# Fitting a nanobody to a MarR family regulator

A phenylalanine stands among small alanines on one helix of the target, a MarR family transcriptional regulator from Actinomycetota.

Target: MSPEVHPLLPADPSVRLFRVVLTLATHLRTRMDQRLGAVDLTTQQAGVLTFVSAHPGSPTLGEVARALGTSHQNARQVVAALERKDLLEVRADASDGRVRRLAVTHRVAATFAERDLEDHQEVRRWLAPLTDDEQRHVAALLTRVLAELGSAQGRGTRGP

Starting nanobody: QVQLQESGGGLVQAGGSLRLSCAASGYTSNIFLFGWYRQAPGKEREFVAAILINGLAGYADSVKGRFTISRDNAKNTVYLQMNSLKPEDTAVYYCAARDAKELFLGYWGQGTQVTVSS

This is the structural model for those sequences.
Amino acid sequence: MSPEVHPLLPADPSVRLFRVVLTLATHLRTRMDQRLGAVDLTTQQAGVLTFVSAHPGSPTLGEVARALGTSHQNARQVVAALERKDLLEVRADASDGRVRRLAVTHRVAATFAERDLEDHQEVRRWLAPLTDDEQRHVAALLTRVLAELGSAQGRGTRGP
Amino acid sequence: QVQLQESGGGLVQAGGSLRLSCAASGYTSNIFLFGWYRQAPGKEREFVAAILINGLAGYADSVKGRFTISRDNAKNTVYLQMNSLKPEDTAVYYCAARDAKELFLGYWGQGTQVTVSS
């Protein structure tokens, strides 16, 4: 693990914490993206598969685009890639043939289940410099901040 | 949170069958995937089978055609029907579950021993 060194780390504890959290998040995401690459998935592709898998029905392409915060055109491209990999099926809606509905294939169950075991073990390794108690404590503190930011953002997203 | 309890393990002759059960209790509303995993002595834990909330199932190559995973939503119970058992299937079998909000399997049972004698 690289030392937490940035040549210009701020003296203010709040600003220092902000920079450290952002830097750590970047490192963790890069490591996870590398692991997703080993199973030939992108972050957007994994997000689509998770959304469709957890959806109570068979979502439309528009619902996927909205949930992921992306354009309809980009969602269509991601879905096409997943269809080529036999991870997703696209079917016409029963009542409106112009509407496309998405379903995951059986390959998704094995893909998630197998990947999850190994990825969880790797995350444990990445965070191993902290004890279990330290991990719980840091998670609790950061979760408190996340809850407050979520409340403020929710109020702001309604707009004028 | 979610608690998982396996049952149905035991000793069986090669070629025989066994059915494992995994009862889920607690707050299960966000669980979208259940999986079975196994760990033989001296080996790493490995994937066996998984089932999505919509009923689609996936299997490790070593068990395809012999094992069937299923779910009874009313009972919050997941089953693993194991047919044509081989000595290499001998292991502790674990049930696990994934919440839609989690990146990984967040919940694990304590395991049930399956022993297949030759």
């Amino acid at each position: 693990m690289s030392p937490e060194v940035h040549p210009l780390l701020p003296a203010d504890p709040s600003v220092r914490l902000f920079r450290v959290v952002l830097t750590l998040a970047t490192h963790l995401r890069t490591r996870m993206d590398q692991r997703l690459g080993a199973v030939d998935l992108t972050t957007q592709q994994a997000g689509v598969l998770t959304f469709v898998s957890a959806h109570p029905g068979s979502p439309t392409l528009g619902e996927v685009a909205r949930a992921l915060g992306t354009s309809h055109q980009n969602a269509r491209q991601v879905v096409a890639a997943l269809e080529r990999k036999d991870l997703l099926e696209v079917r016409a809606d029963a009542s409106d043939g112009r509407v496309r509905r998405l379903a995951v294939t059986h390959r998704v169950a094995a893909t998630f289940a197998e990947r999850d075991l190994e990825d969880h073990q790797e995350v444990r390794r990445w965070l191993a410099p902290l004890t279990d108690d330290e991990q719980r404590h840091v998670a609790a503190l950061l979760t408190r901040v996340l809850a407050e930011l979520g409340s403020a953002q929710g109020r702001g997203t309604r707009g004028p | 949170q979610v608690q998982l309890q396996e049952s149905g393990g035991g000793l069986v002759q090669a070629g025989g069958s066994l059915r494992l059960s995994c009862a889920a209790s607690g707050y299960t509303s966000n669980i979208f995937l259940f999986g079975w995993y196994r760990q033989a002595p001296g080996k790493e834990r490995e994937f066996v089978a998984a089932i999505l909330i919509n009923g689609l199932a996936g299997y490790a190559d070593s068990v395809k055609g012999r094992f069937t995973i299923s779910r009874d939503n009313a009972k919050n119970t997941v089953y693993l029907q194991m047919n044509s058992l081989k000595p290499e299937d001998t292991a502790v079998y674990y049930c696990a579950a994934r919440d839609a909000k989690e990146l990984f399997l967040g919940y694990w049972g304590q395991g049930t021993q399956v022993t297949v004698s030759s």

That residue, Phe112, faces the binder's first antigen-binding loop, CDR1. Numbering is sequential along each chain, without an antibody scheme. All structures and binding effects here are a prediction model's plausible guesses, not measurements. Each mutant is built from and compared with the best design so far.

## L33F

Problem: Binder Leu33 rests against target Phe112. How does an aromatic replacement fare?

Solution: It ranks worse. Phe33 adds target Ala113 and binder Leu103 reaches target Thr50, but binder Phe47 loses target Glu114. The ring may crowd the helix.

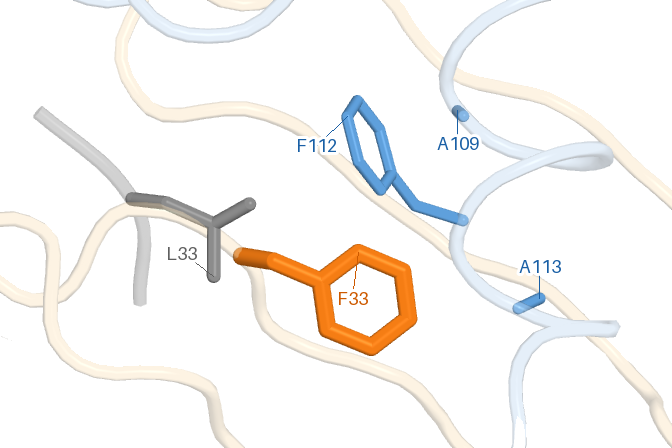
L33F beside target Ala109, Phe112 and Ala113, with the old side chain gray, the new orange and target residues blue. Dashes in these pictures mark polar contacts in a single prediction; the discussion ignores those that don't recur across predictions.

## K101R

Problem: Binder Lys101, in CDR3, has no steady target contact. What does arginine do?

Solution: Predicted affinity is higher, and Arg101 is kept. It has no steady contact either, but binder Arg45's backbone hydrogen-bonds to target Gln121 and binder Leu105 meets target Val123. The effect may be indirect.

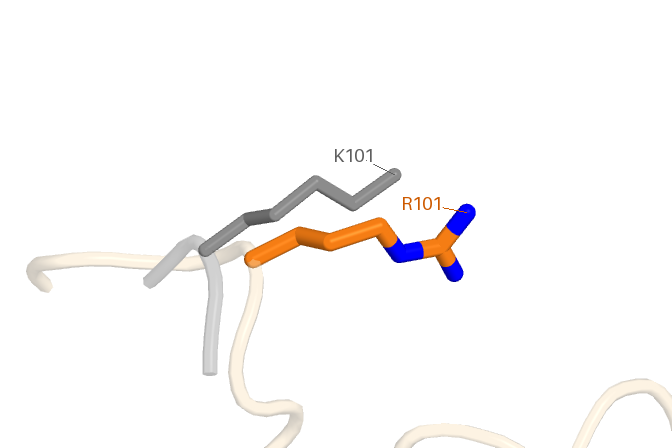
K101R, with the old binder overlaid on the new pose.

## A100S

Problem: Binder Ala100, in CDR3, grazes target Thr50. Does a hydroxyl matter?

Solution: Serine is predicted to be tolerated, without gain, so alanine stays. The contact remains marginal.

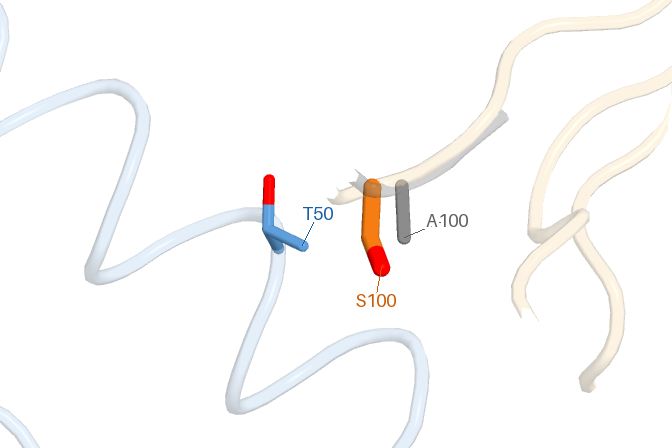
A100S near target Thr50.

## L105M

Problem: Binder Leu105, in CDR3, lies against target Asp119 and Val123. What about unbranched methionine?

Solution: The modelled interface improves, and Met105 is kept. It contacts target Asp116, also through a hydrogen bond from its own backbone, while binder Phe104 gains target Asp116, Asp119 and His120. Binder Arg45 loses its hydrogen bond, and binder Arg98 leaves target Phe112 and the like-charged Arg115. Methionine's flexibility may let the loop settle.

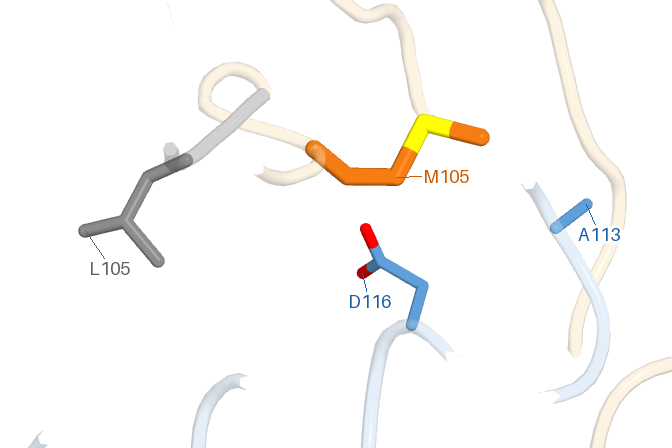
L105M near target Ala113 and Asp116, with the old binder overlaid on the new pose.

## F32Y+N54I+L56I+F104S

Problem: Binder Phe32 contacts target Thr50, Ser53, Ala54 and Phe112. In CDR2, Asn54 grazes target Val104, and Leu56 covers target Val104 through His106. Phe104 spans target Asp116, Asp119, His120 and Val123. What follows from replacing all four?

Solution: A large predicted loss. Tyr32 and Ile56 keep their partners and Ile54 stays peripheral, but Ser104 retains only target His120. Losing that ring is a likely cause, though it is not isolated.

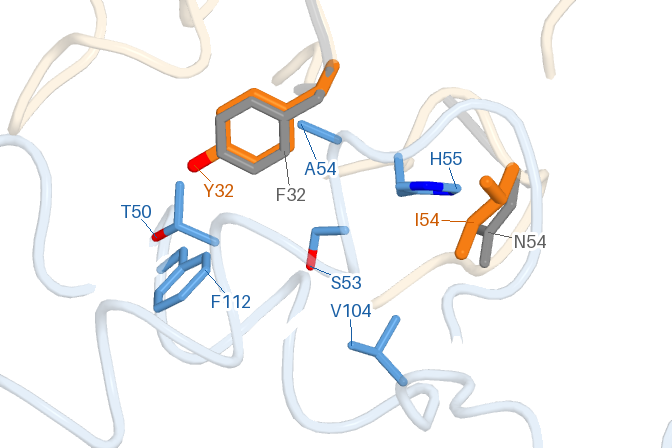
F32Y and N54I with target Thr50, Ser53, Ala54, His55, Val104 and Phe112.

## L33F+L56F+A100E+L103P

Problem: Binder Leu33 contacts target Ala109 and Phe112, and Leu56 covers target Val104 through His106. Ala100 skims target Thr50 and Ala54, and Leu103 skims target Asp116. How does this combination rank?

Solution: Far worse. Phe33 trades target Ala109 for Ala113, Phe56 keeps its partners, Glu100 stays marginal and Pro103 has no steady contact. L33F already ranked worse alone, and proline may distort CDR3.

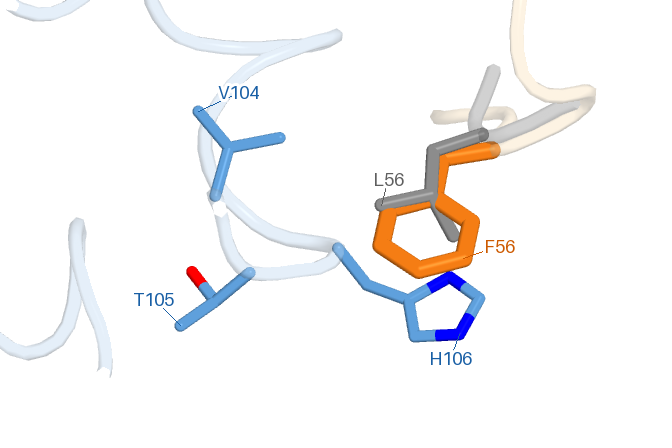
L56F beside target Val104, Thr105 and His106.

## A50I+I53N+G58F+R98S

Problem: In CDR2, binder Ala50 contacts target Ala109, Ile53 brushes target Ser53, and Gly58 brushes target Ala109 and Ala110. CDR3's Arg98 grazes target Thr50 and Phe112. What happens?

Solution: The mutant ranks far worse and cannot be placed reliably. Bulk at binder positions 50 and 58 may obstruct the helix, but no single replacement can be blamed.

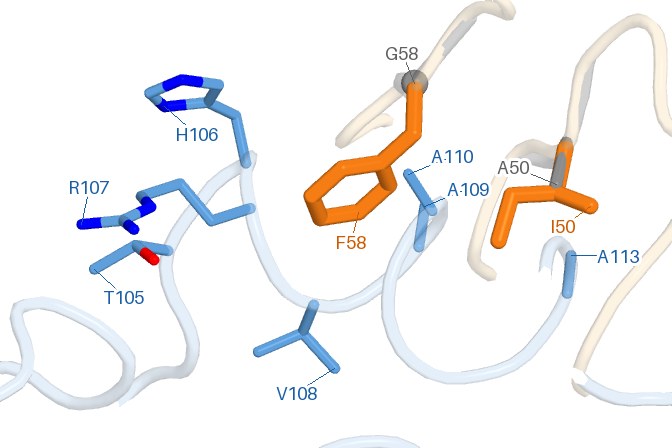
A50I and G58F near target Thr105 through Ala110 and Ala113, with the mutant overlaid on the earlier pose.

## G58P

Problem: Binder Gly58 lightly touches target Ala109 and Ala110. What does proline change?

Solution: The modelled interface deteriorates sharply. Pro58 presses on both alanines, but binder Leu33 and Ala50 lose target Ala109, and binder Phe47 loses target Ala110. The rigid ring probably props the surfaces apart.

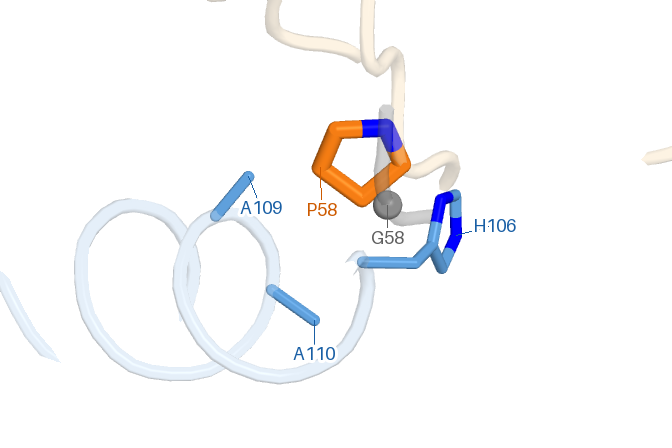
G58P beside target His106, Ala109 and Ala110.

## F34M+I53R+E102G+L103F

Problem: Binder Phe34 (CDR1) and Glu102 (CDR3) lack steady target contacts. Ile53 grazes target Ser53, and Leu103 grazes target Asp116. How does this set fare?

Solution: It brings a predicted gain, and all four are kept. Arg53 hydrogen-bonds to target Ala54's backbone, Phe103 reaches target Met32 and Thr43, and binder Arg98 regains target Phe112. Met34 and Gly102 make no steady contact. The new bond and aromatic packing may both help, but the credit cannot be divided.

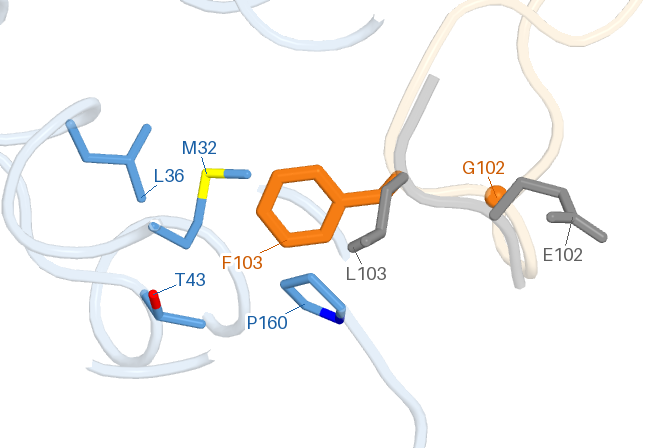
L103F and E102G with target Met32, Leu36, Thr43 and Pro160.

## F32T+R98L+F103I+F104N

Problem: Binder Phe32 and Arg98 both contact target Phe112, and Arg98 hydrogen-bonds to target Thr50. Phe103 meets target Met32 and Thr43, while Phe104 spans target Asp116 to Val123. What do smaller residues do?

Solution: They are predicted to be very damaging, and the binder's placement becomes uncertain. Removing three rings and a hydrogen-bond donor together probably strips too much interface.

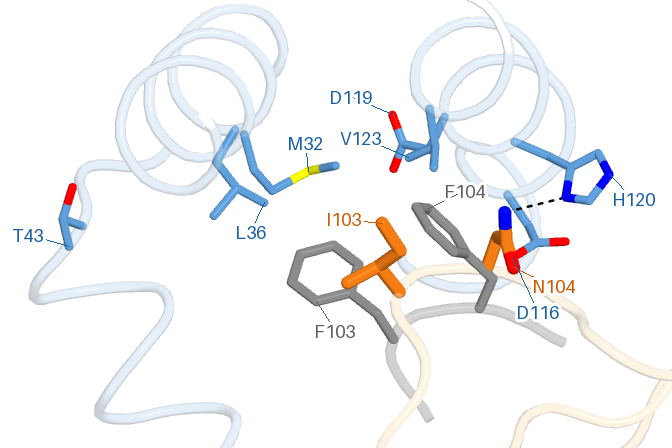
F104N and F103I with target Met32, Leu36, Thr43, Asp116, Asp119, His120 and Val123.

## Y59D

Problem: Binder Tyr59, in CDR2, skims target Ala110. What does a negative charge do?

Solution: Predicted affinity is about unchanged, and tyrosine stays. Asp59 has no steady contact, suggesting a peripheral position.

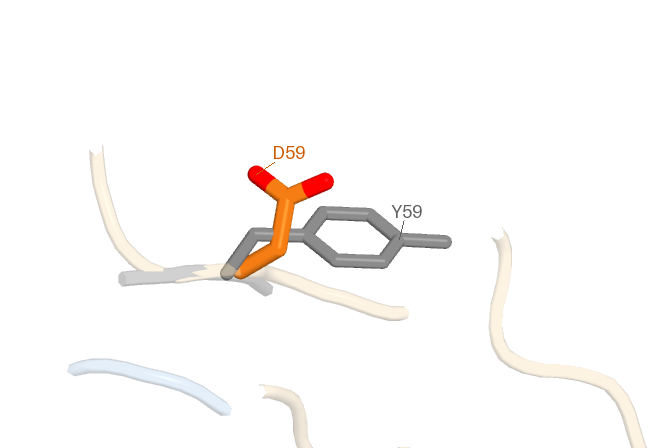
Y59D, with no target residue close enough to draw.

## F32I+L52Y+A57R+F104L

Problem: Binder Phe32 and Phe104 hold their patches around target Phe112 and His120. In CDR2, Leu52 contacts target Val108 and Ala109, and Ala57 brushes target His106 and Ala109. What is the result?

Solution: This mutant ranks far worse, with no dependable binding arrangement. Aliphatic residues may not substitute for the rings, or the larger CDR2 residues may clash.

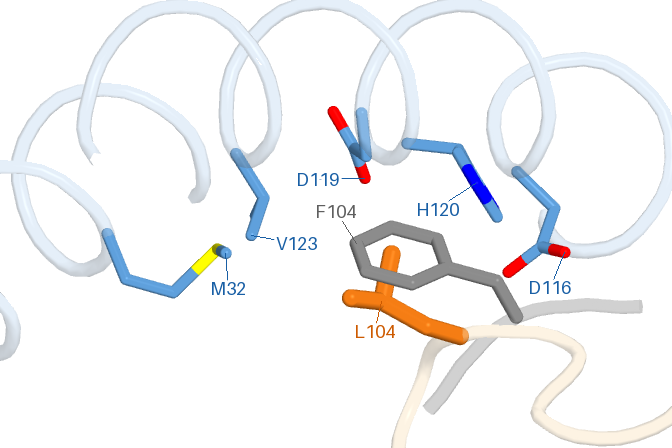
F104L with target Met32, Asp116, Asp119, His120 and Val123.

## M105L

Problem: Binder Met105 contacts and hydrogen-bonds to target Asp116. What does leucine do in the present loop?

Solution: Predicted affinity is much lower. Leu105 only skims target His120, and binder Phe104 loses target Asp116, although binder Arg98 forms a salt bridge with it. As with L105M, methionine seems to seat the loop better.

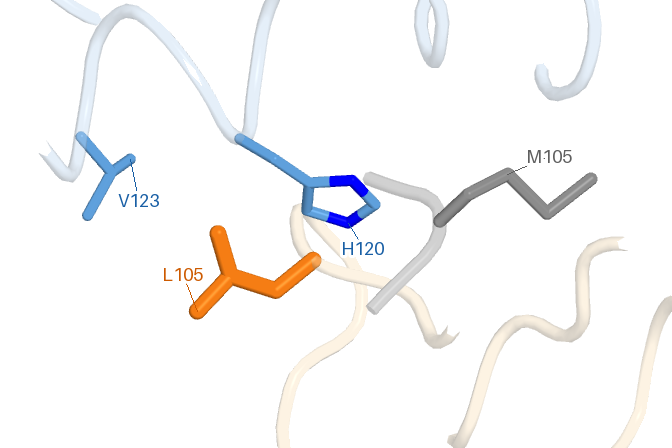
M105L near target His120 and Val123, with the old binder overlaid on the new pose.

## L33R

Problem: Binder Leu33 sits against target Ala109 and Phe112, near Asp116. How does a positive charge fare?

Solution: The predicted loss is large. Arg33 keeps target Phe112, hydrogen-bonds to target Ala109's backbone and forms a salt bridge with target Asp116, which also engages binder Tyr37 and Arg98. However, binder Phe47, Arg98 and Phe103 lose target Glu114, Thr50 and Met32, respectively. Like phenylalanine, arginine may be too large here.

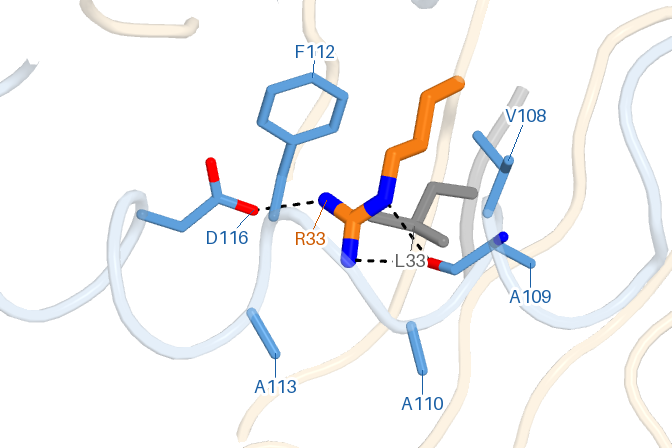
L33R with target Val108, Ala109, Ala110, Phe112, Ala113 and Asp116.

## R98Y

Problem: Binder Arg98 hydrogen-bonds to target Thr50 and leans on target Phe112. What does tyrosine do?

Solution: It ranks worse. Tyr98 exchanges both partners for target Leu117, probably because the rigid ring cannot follow arginine's path.

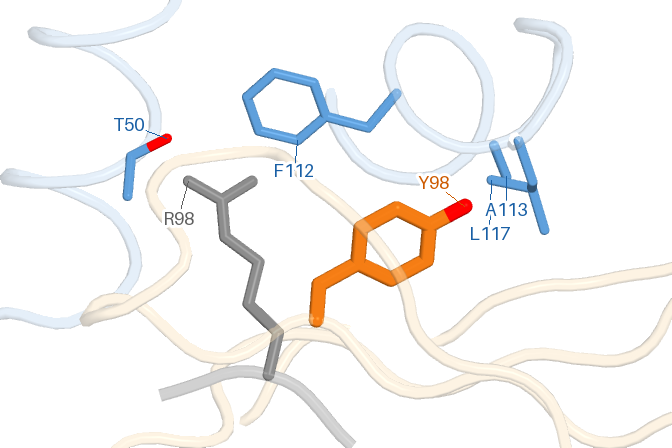
R98Y with target Thr50, Phe112, Ala113 and Leu117.

## The final design and the target's preferences

The best design carries F34M+I53R+K101R+E102G+L103F+L105M. It ranks far better than the start, with a confidently predicted interface.

Final nanobody: QVQLQESGGGLVQAGGSLRLSCAASGYTSNIFLMGWYRQAPGKEREFVAAILRNGLAGYADSVKGRFTISRDNAKNTVYLQMNSLKPEDTAVYYCAARDARGFFMGYWGQGTQVTVSS

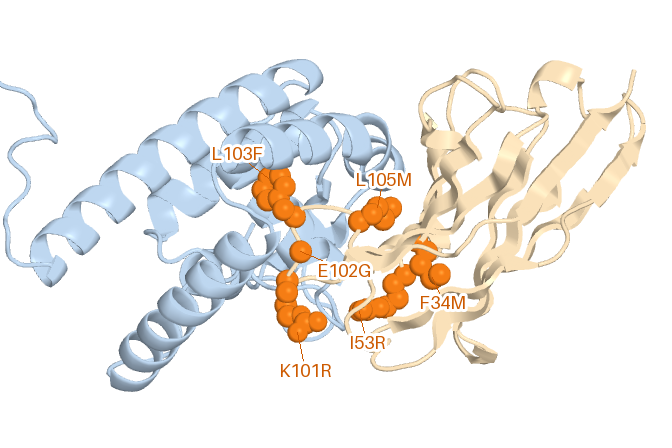
The final complex, with the target pale blue, the binder pale orange and changed side chains as orange spheres.

The predictions favor close, mostly nonpolar packing along the target helix from Ala109 to Val123. Binder Leu33 suits target Ala109 and Phe112, and Gly58, probably with Ala50, leaves the helix room. Framework Tyr37, Arg45, Phe47 and Trp108, never varied, cover target Ala110, Ala113, Glu114 and Leu117.

In CDR3, the predictions favor flexible Met105 at target Asp116 and long, hydrogen-bonding Arg98 at target Thr50 and Phe112. Evidence from combined replacements alone supports aromatic binder residues at 32 (by target Phe112), 103 (by target Met32) and 104 (by target His120), and arginine at 53. Arg101 is favored without a direct contact.

The predictions argue against larger residues at binder position 33, proline at 58, tyrosine at 98 and leucine at 105. Even a new salt bridge to target Asp116 can come with lower predicted affinity when neighboring contacts are lost.